The target is the POTRA domain of the cell division protein FtsQ from Alcanivorax borkumensis. Its site spans helices and adjoining loops, with hydrophobic side chains among polar and charged ones.

Target sequence: YPIRKVGVDGVTDVRRQQQIETALAALVREENYFSVPLEEIYQQSQGLSWVEEVSVRRQWPDTVVLTVEER

Starting minibinder, 76 residues: MKSIVKSAKSLLKSFRKLAKGSSRLAKRVREFKNLVDDFAEKVEDEDESEEEILRSLRRAAFKATLIMLDIADESQ

Folding the sequences together gives this model.
Amino acid sequence: YPIRKVGVDGVTDVRRQQQIETALAALVREENYFSVPLEEIYQQSQGLSWVEEVSVRRQWPDTVVLTVEER
Amino acid sequence: MKSIVKSAKSLLKSFRKLAKGSSRLAKRVREFKNLVDDFAEKVEDEDESEEEILRSLRRAAFKATLIMLDIADESQ
């Protein structure tokens, strides 16, 4: 169950959303559904000036989704 | 890998300069420093696998991307 997709929701600037997707995809490269470092992704996404809240989840069988609530 | 460590430390120095005057951004940069230090330590560890070295690099790179986006947002 290798990770095949990443999703970034809630980011309204398309360029910013694409940059985060690219970085997230690189981070989870070579991970699988069970090895994805969800807690690290969550912790590293905290405290940004333009972000109110972050959540991260896996979607069976091959997807990681980062959801951002913008300020 | 040692050249990448140098590049990461150079970026850290730049982030520290940009973070002057913002305690929030300085905290993010300290978090990045910890990731860079972990990466550098693994590069020097003869027993560390290449896979773990690359994972530590990717973690630092993700944080750097988020910090750069935050800096760019504040300049808007």

The binder meets FtsQ mainly through its third helix. Each mutant is built on the baseline, the best design so far, and its mutations are kept only if it becomes the new baseline. All structures and binding changes here are computed, and none is confirmed by experiment. Residues belong to the binder unless assigned to the target.

## Positions 38, 70 and 73

What does D38H+D70E+D73A do? It is predicted to be tolerated, with no clear change, so the baseline stays. E70 keeps the hydrogen bonds of D70 to target S49, while A73 gives up a salt bridge to target R16. Hydrogen bonds to the backbone of target G47 and Q44 also disappear. Position 38 makes no steady contact.

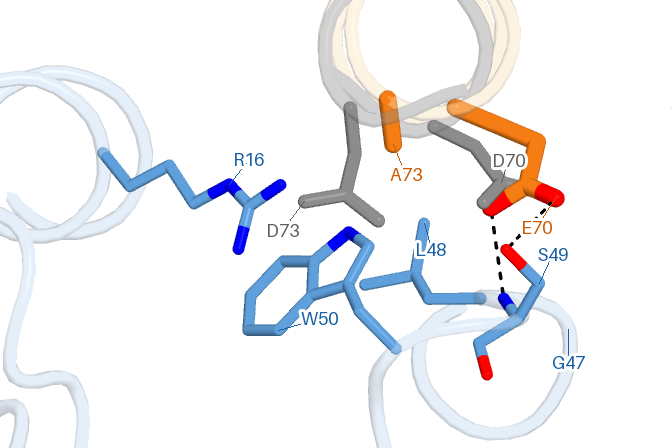
D70E and D73A near target R16, S49 and W50, with old side chains gray, new ones orange and target residues blue. Only one of the repeated predictions is pictured each time, with dashes for its possible hydrogen bonds; the text goes by what most predictions agree on, which may be fewer bonds.

## Positions 28, 35 and 70

How does R28P+L35N+D70L fare? Predicted binding is weaker, with no reliable placement on the target. Leucine cannot replace the side-chain hydrogen bonds of D70 to target S49, and proline may distort the second helix while removing the bond from R28 to target G47. L35 only grazes target Q44, though it could matter to the fold.

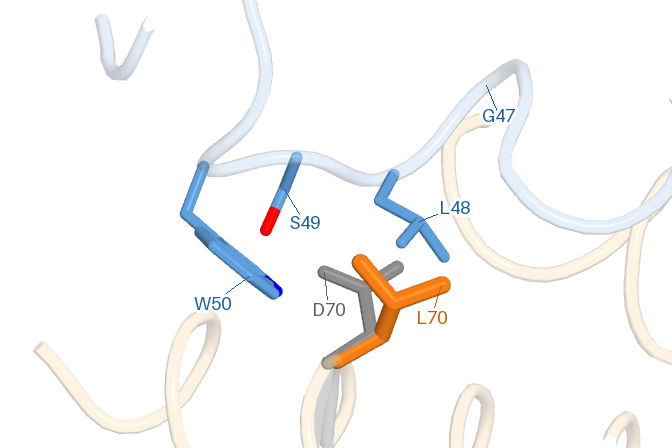
D70L, overlaid on the baseline pose, near target G47 to W50.

## Positions 28 and 73

What follows from R28M+D73A? It is expected to enhance affinity and becomes the baseline. Position 28 trades a hydrogen bond to target G47 for packing against target L48. A73 loses the salt bridge to target R16 but still rests on target W50. Nonpolar contact may compensate, though neither mutation is tested alone.

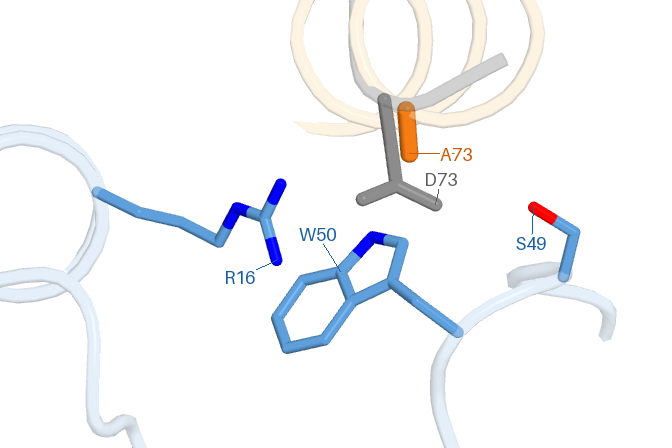
D73A beside target R16, S49 and W50.

## Positions 58 and 62

How does the binder respond to R58K+F62I? Predicted binding is far weaker, and no convincing complex forms. In the baseline, F62 nestles among target A23, L24, L27, I41 and Q44, while R58 lies against target A26 and L27. The smaller, branched isoleucine may fill this patch poorly, but lysine could share the blame.

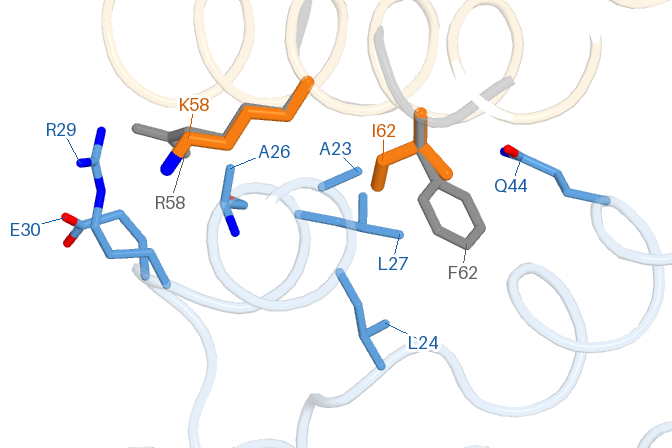
F62I and R58K, overlaid on the baseline pose, near target A23, L24, A26 and L27.

## Positions 48 and 70

What comes of E48A+D70Q? It is predicted to be strongly advantageous and becomes the baseline. Q70 preserves the packing on target L48 and S49 and the hydrogen bonds to the latter, while binder position 48 has no steady contact. Elsewhere, R59 gains a hydrogen bond to target Q44 and T65 reaches target Q19, although some other packing is lost. A neutral amide may be easier to bury than a carboxylate.

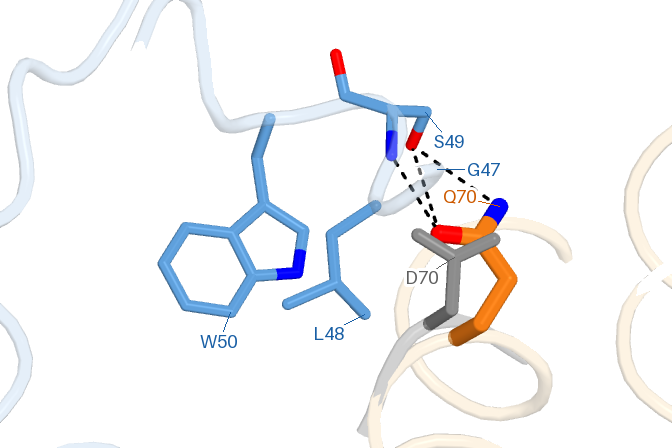
D70Q beside target G47 to W50.

## Positions 58 and 70

Where does R58Q+Q70T lead? It is expected to reduce affinity sharply. T70 loses the hydrogen bonds to target S49, probably because its hydroxyl cannot reach. Q58 still touches target A26 and L27 but no longer meets target E30, which now lies near the like charge of binder E51.

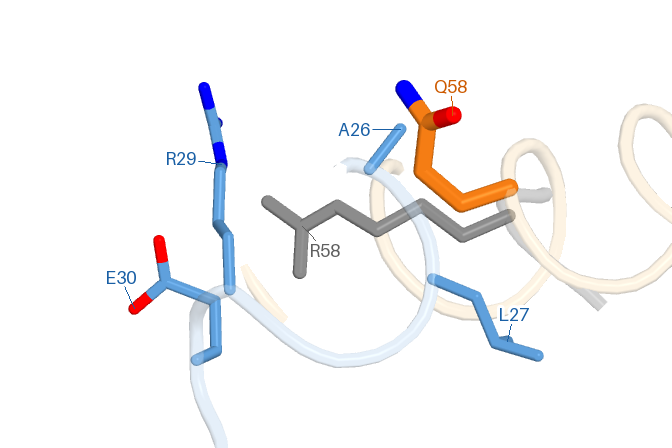
R58Q beside target A26, L27, R29 and E30.

## Positions 55 and 69

What about R55E+L69V? It is predicted to be severely damaging, leaving the binding mode uncertain. R55 forms a salt bridge with target E31, which glutamate would tend to repel. Valine may also be too short to cover target R16, Q19 and I20 as L69 does.

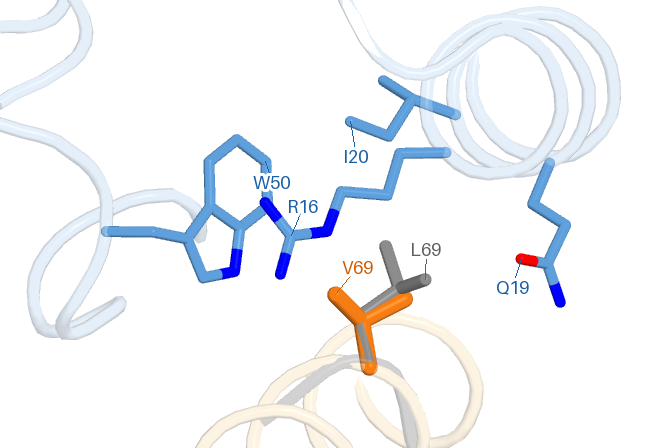
L69V, overlaid on the baseline pose, near target R16, Q19 and I20.

## Positions 58 and 63

Does R58E+K63S change anything? Predicted binding is much weaker, without a dependable pose. Glutamate would put negative charge where R58 meets target E30, and serine probably lacks the reach that lets K63 pack against target Q44.

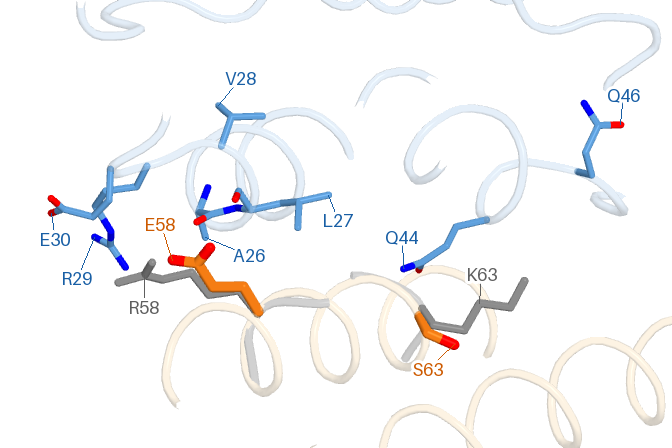
R58E and K63S, overlaid on the baseline pose, near target L27, E30 and Q44.

## Positions 51, 56 and 63

How does E51S+S56A+K63L compare? It is expected to reduce affinity greatly, and the binder cannot be placed reliably. Leucine lacks the hydrogen-bonding side chain that K63 offers target Q44. E51 only brushes target E30 and S56 has no steady contact, so their roles are unclear.

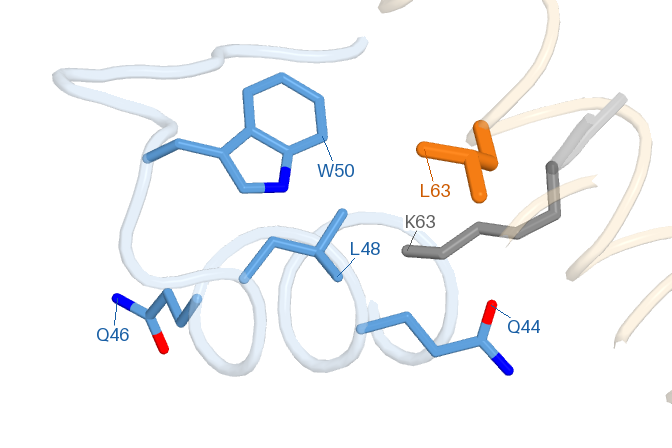
K63L near target Q44, Q46, L48 and W50.

## Positions 20, 31, 46 and 63

What happens with K20R+E31S+E46P+K63L? Predicted binding is stronger, and this becomes the baseline. L63 leans on target Q44 without the former hydrogen bonds, so K63L alone is unlikely to explain the previous loss. The other mutated positions have no steady target contact. R55 gains a hydrogen bond to the backbone of target S35, but no single mutation can be credited.

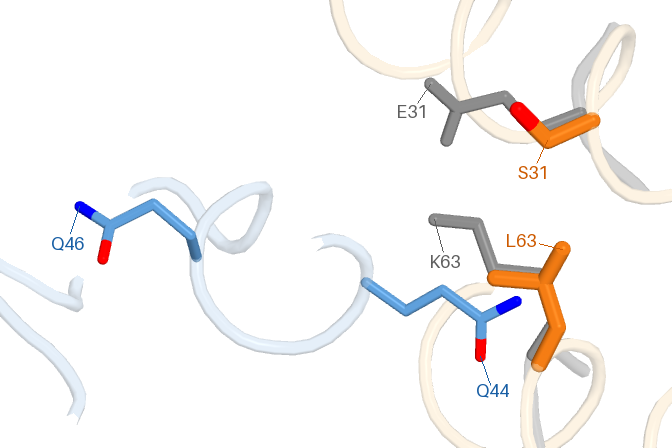
K63L and E31S, shown with target Q44 and Q46.

## Positions 17 and 72

What is the effect of K17R+A72E? Predicted binding is about the same, and the baseline stands. Neither position engages the target steadily before or after, and R59 loses its packing against target E40.

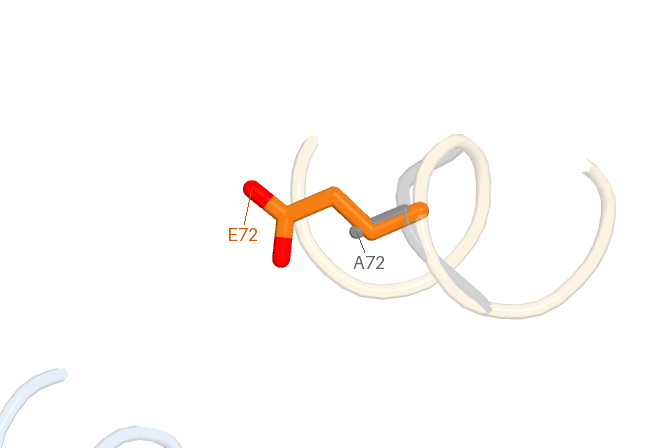
A72E, with no target residue close enough to draw.

## Positions 58 and 63 again

How does R58Y+L63F turn out? It is predicted to be highly damaging, with no well-defined complex. Rigid rings may fit poorly where R58 lies along target L27 and E30 and where L63 meets target Q44.

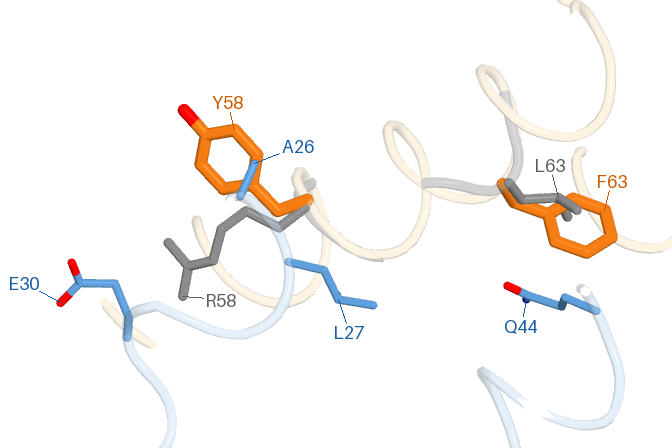
R58Y and L63F, overlaid on the baseline pose, near target L27, E30 and Q44.

## Positions 59 and 63

And R59S+L63Y? Predicted binding is far weaker, and the pose is unresolved. Serine cannot keep the salt bridge from R59 to target E40, and tyrosine may crowd target Q44 where leucine fits.

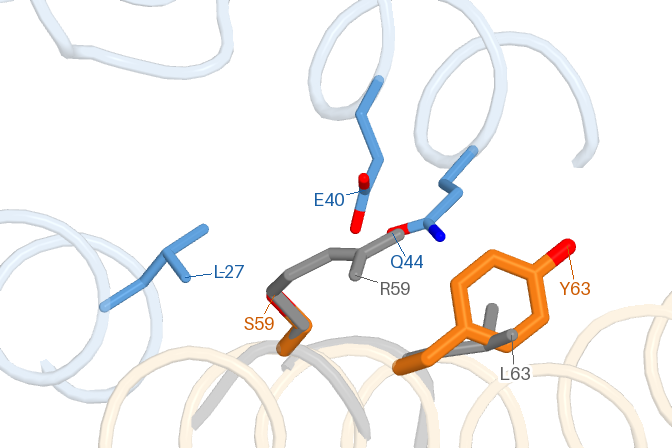
R59S and L63Y, overlaid on the baseline pose, near target L27, E40 and Q44.

## Positions 62, 63, 66 and 70

What does F62Y+L63V+L66M+Q70M bring? It is expected to reduce affinity markedly, with no trustworthy pose. Tyrosine would add a hydroxyl to the hydrophobic patch under F62, and methionine cannot reproduce the bonds from Q70 to target S49. The leucines covering target Q44 and L48 change too, so the causes cannot be separated.

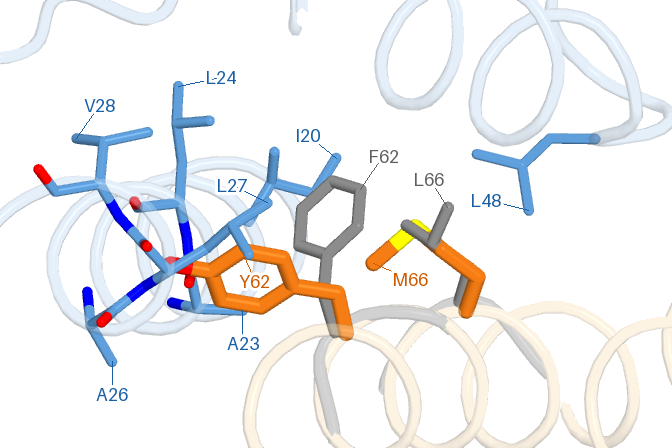
F62Y and L66M, overlaid on the baseline pose, near target A23, L24, L27 and L48.

## Positions 62 and 70

How does F62A+Q70K perform? It is predicted to be very damaging, and no clear placement emerges. Alanine removes the ring covering target A23, L24, L27 and I41, while lysine puts a charge in place of the amide bonded to target S49. Either could be costly.

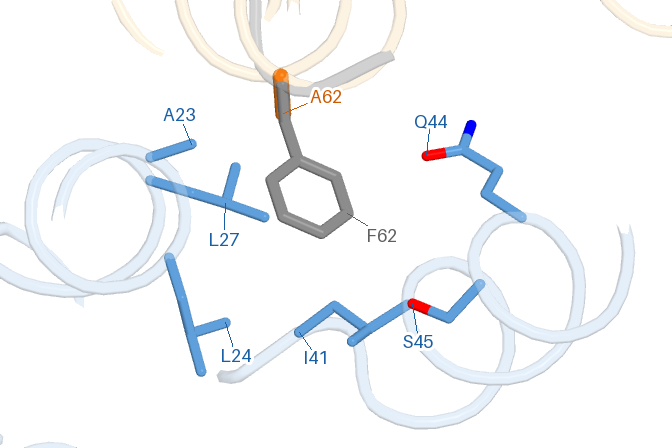
F62A, overlaid on the baseline pose, near target A23, L24, L27 and I41.

## Positions 54, 64 and 72

What results from L54M+A64K+A72E? It is expected to enhance affinity and becomes the baseline. Unlike A72, E72 engages the target, forming a salt bridge with its R15. Positions 54 and 64 still have no steady contact. The bridge may help, but A72E alongside K17R gives neither bridge nor gain, so context seems to matter.

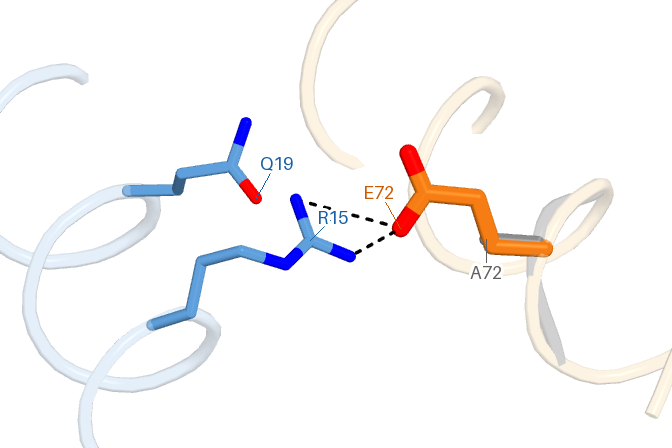
A72E beside target R15 and Q19.

## Positions 24, 58, 62 and 70

Where does R24I+R58W+F62M+Q70L leave the design? Predicted binding is much weaker, without a credible complex. Nonpolar side chains cannot supply the hydrogen bonds from R24 to target G47 or from Q70 to target S49. Replacing R58 and F62 probably also disturbs packing around target L27.

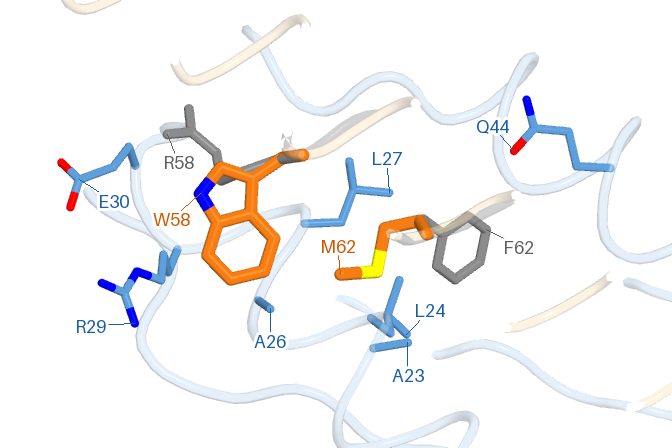
F62M and R58W, overlaid on the baseline pose, near target A23, L24, L27 and E30.

## The resulting design

The best design is the baseline reached with L54M+A64K+A72E, which also carries R28M+D73A, E48A+D70Q and K20R+E31S+E46P+K63L. Its predicted binding is far stronger than that of the starting design, and its interface is modelled with confidence.

Final sequence: MKSIVKSAKSLLKSFRKLARGSSRLAKMVRSFKNLVDDFAEKVEDPDASEEEIMRSLRRAAFLKTLIMLQIEAESQ

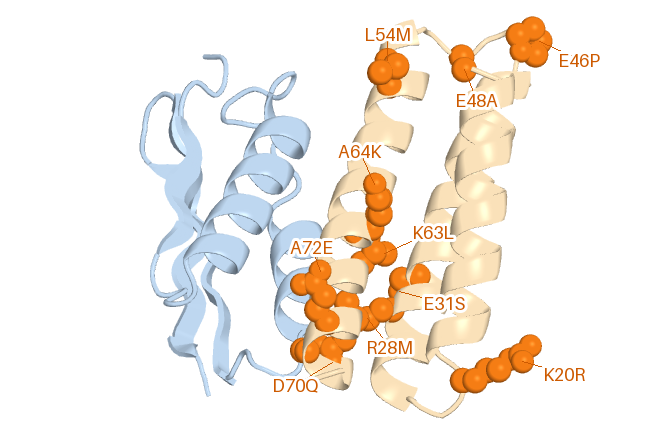
The final complex, with the target pale blue, the binder pale orange and side chains that differ from the start as orange spheres.

## What the target wants

The predictions favor a helix with a hydrophobic center: F62 on target A23, L24, L27 and I41, L66 on target Q44 and L48, and L69 on target R16, Q19 and I20, supported by T65. Position 63 accepts lysine or leucine against target Q44. Position 70 favors a side chain that can hydrogen-bond to target S49, with glutamine in the best designs.

Around this center, the predictions favor complementary charges: R55, R58 and R59 near target E31, E30 and E40, respectively, and possibly E72 opposite target R15. From the second helix, R24 bonds to the backbone of target G47.

The predictions argue against replacing F62 or those arginines, shortening L69, placing an aromatic ring at 63, or putting threonine, lysine or a nonpolar residue at 70. Each of these warnings is an inference, because every mutant combines several mutations.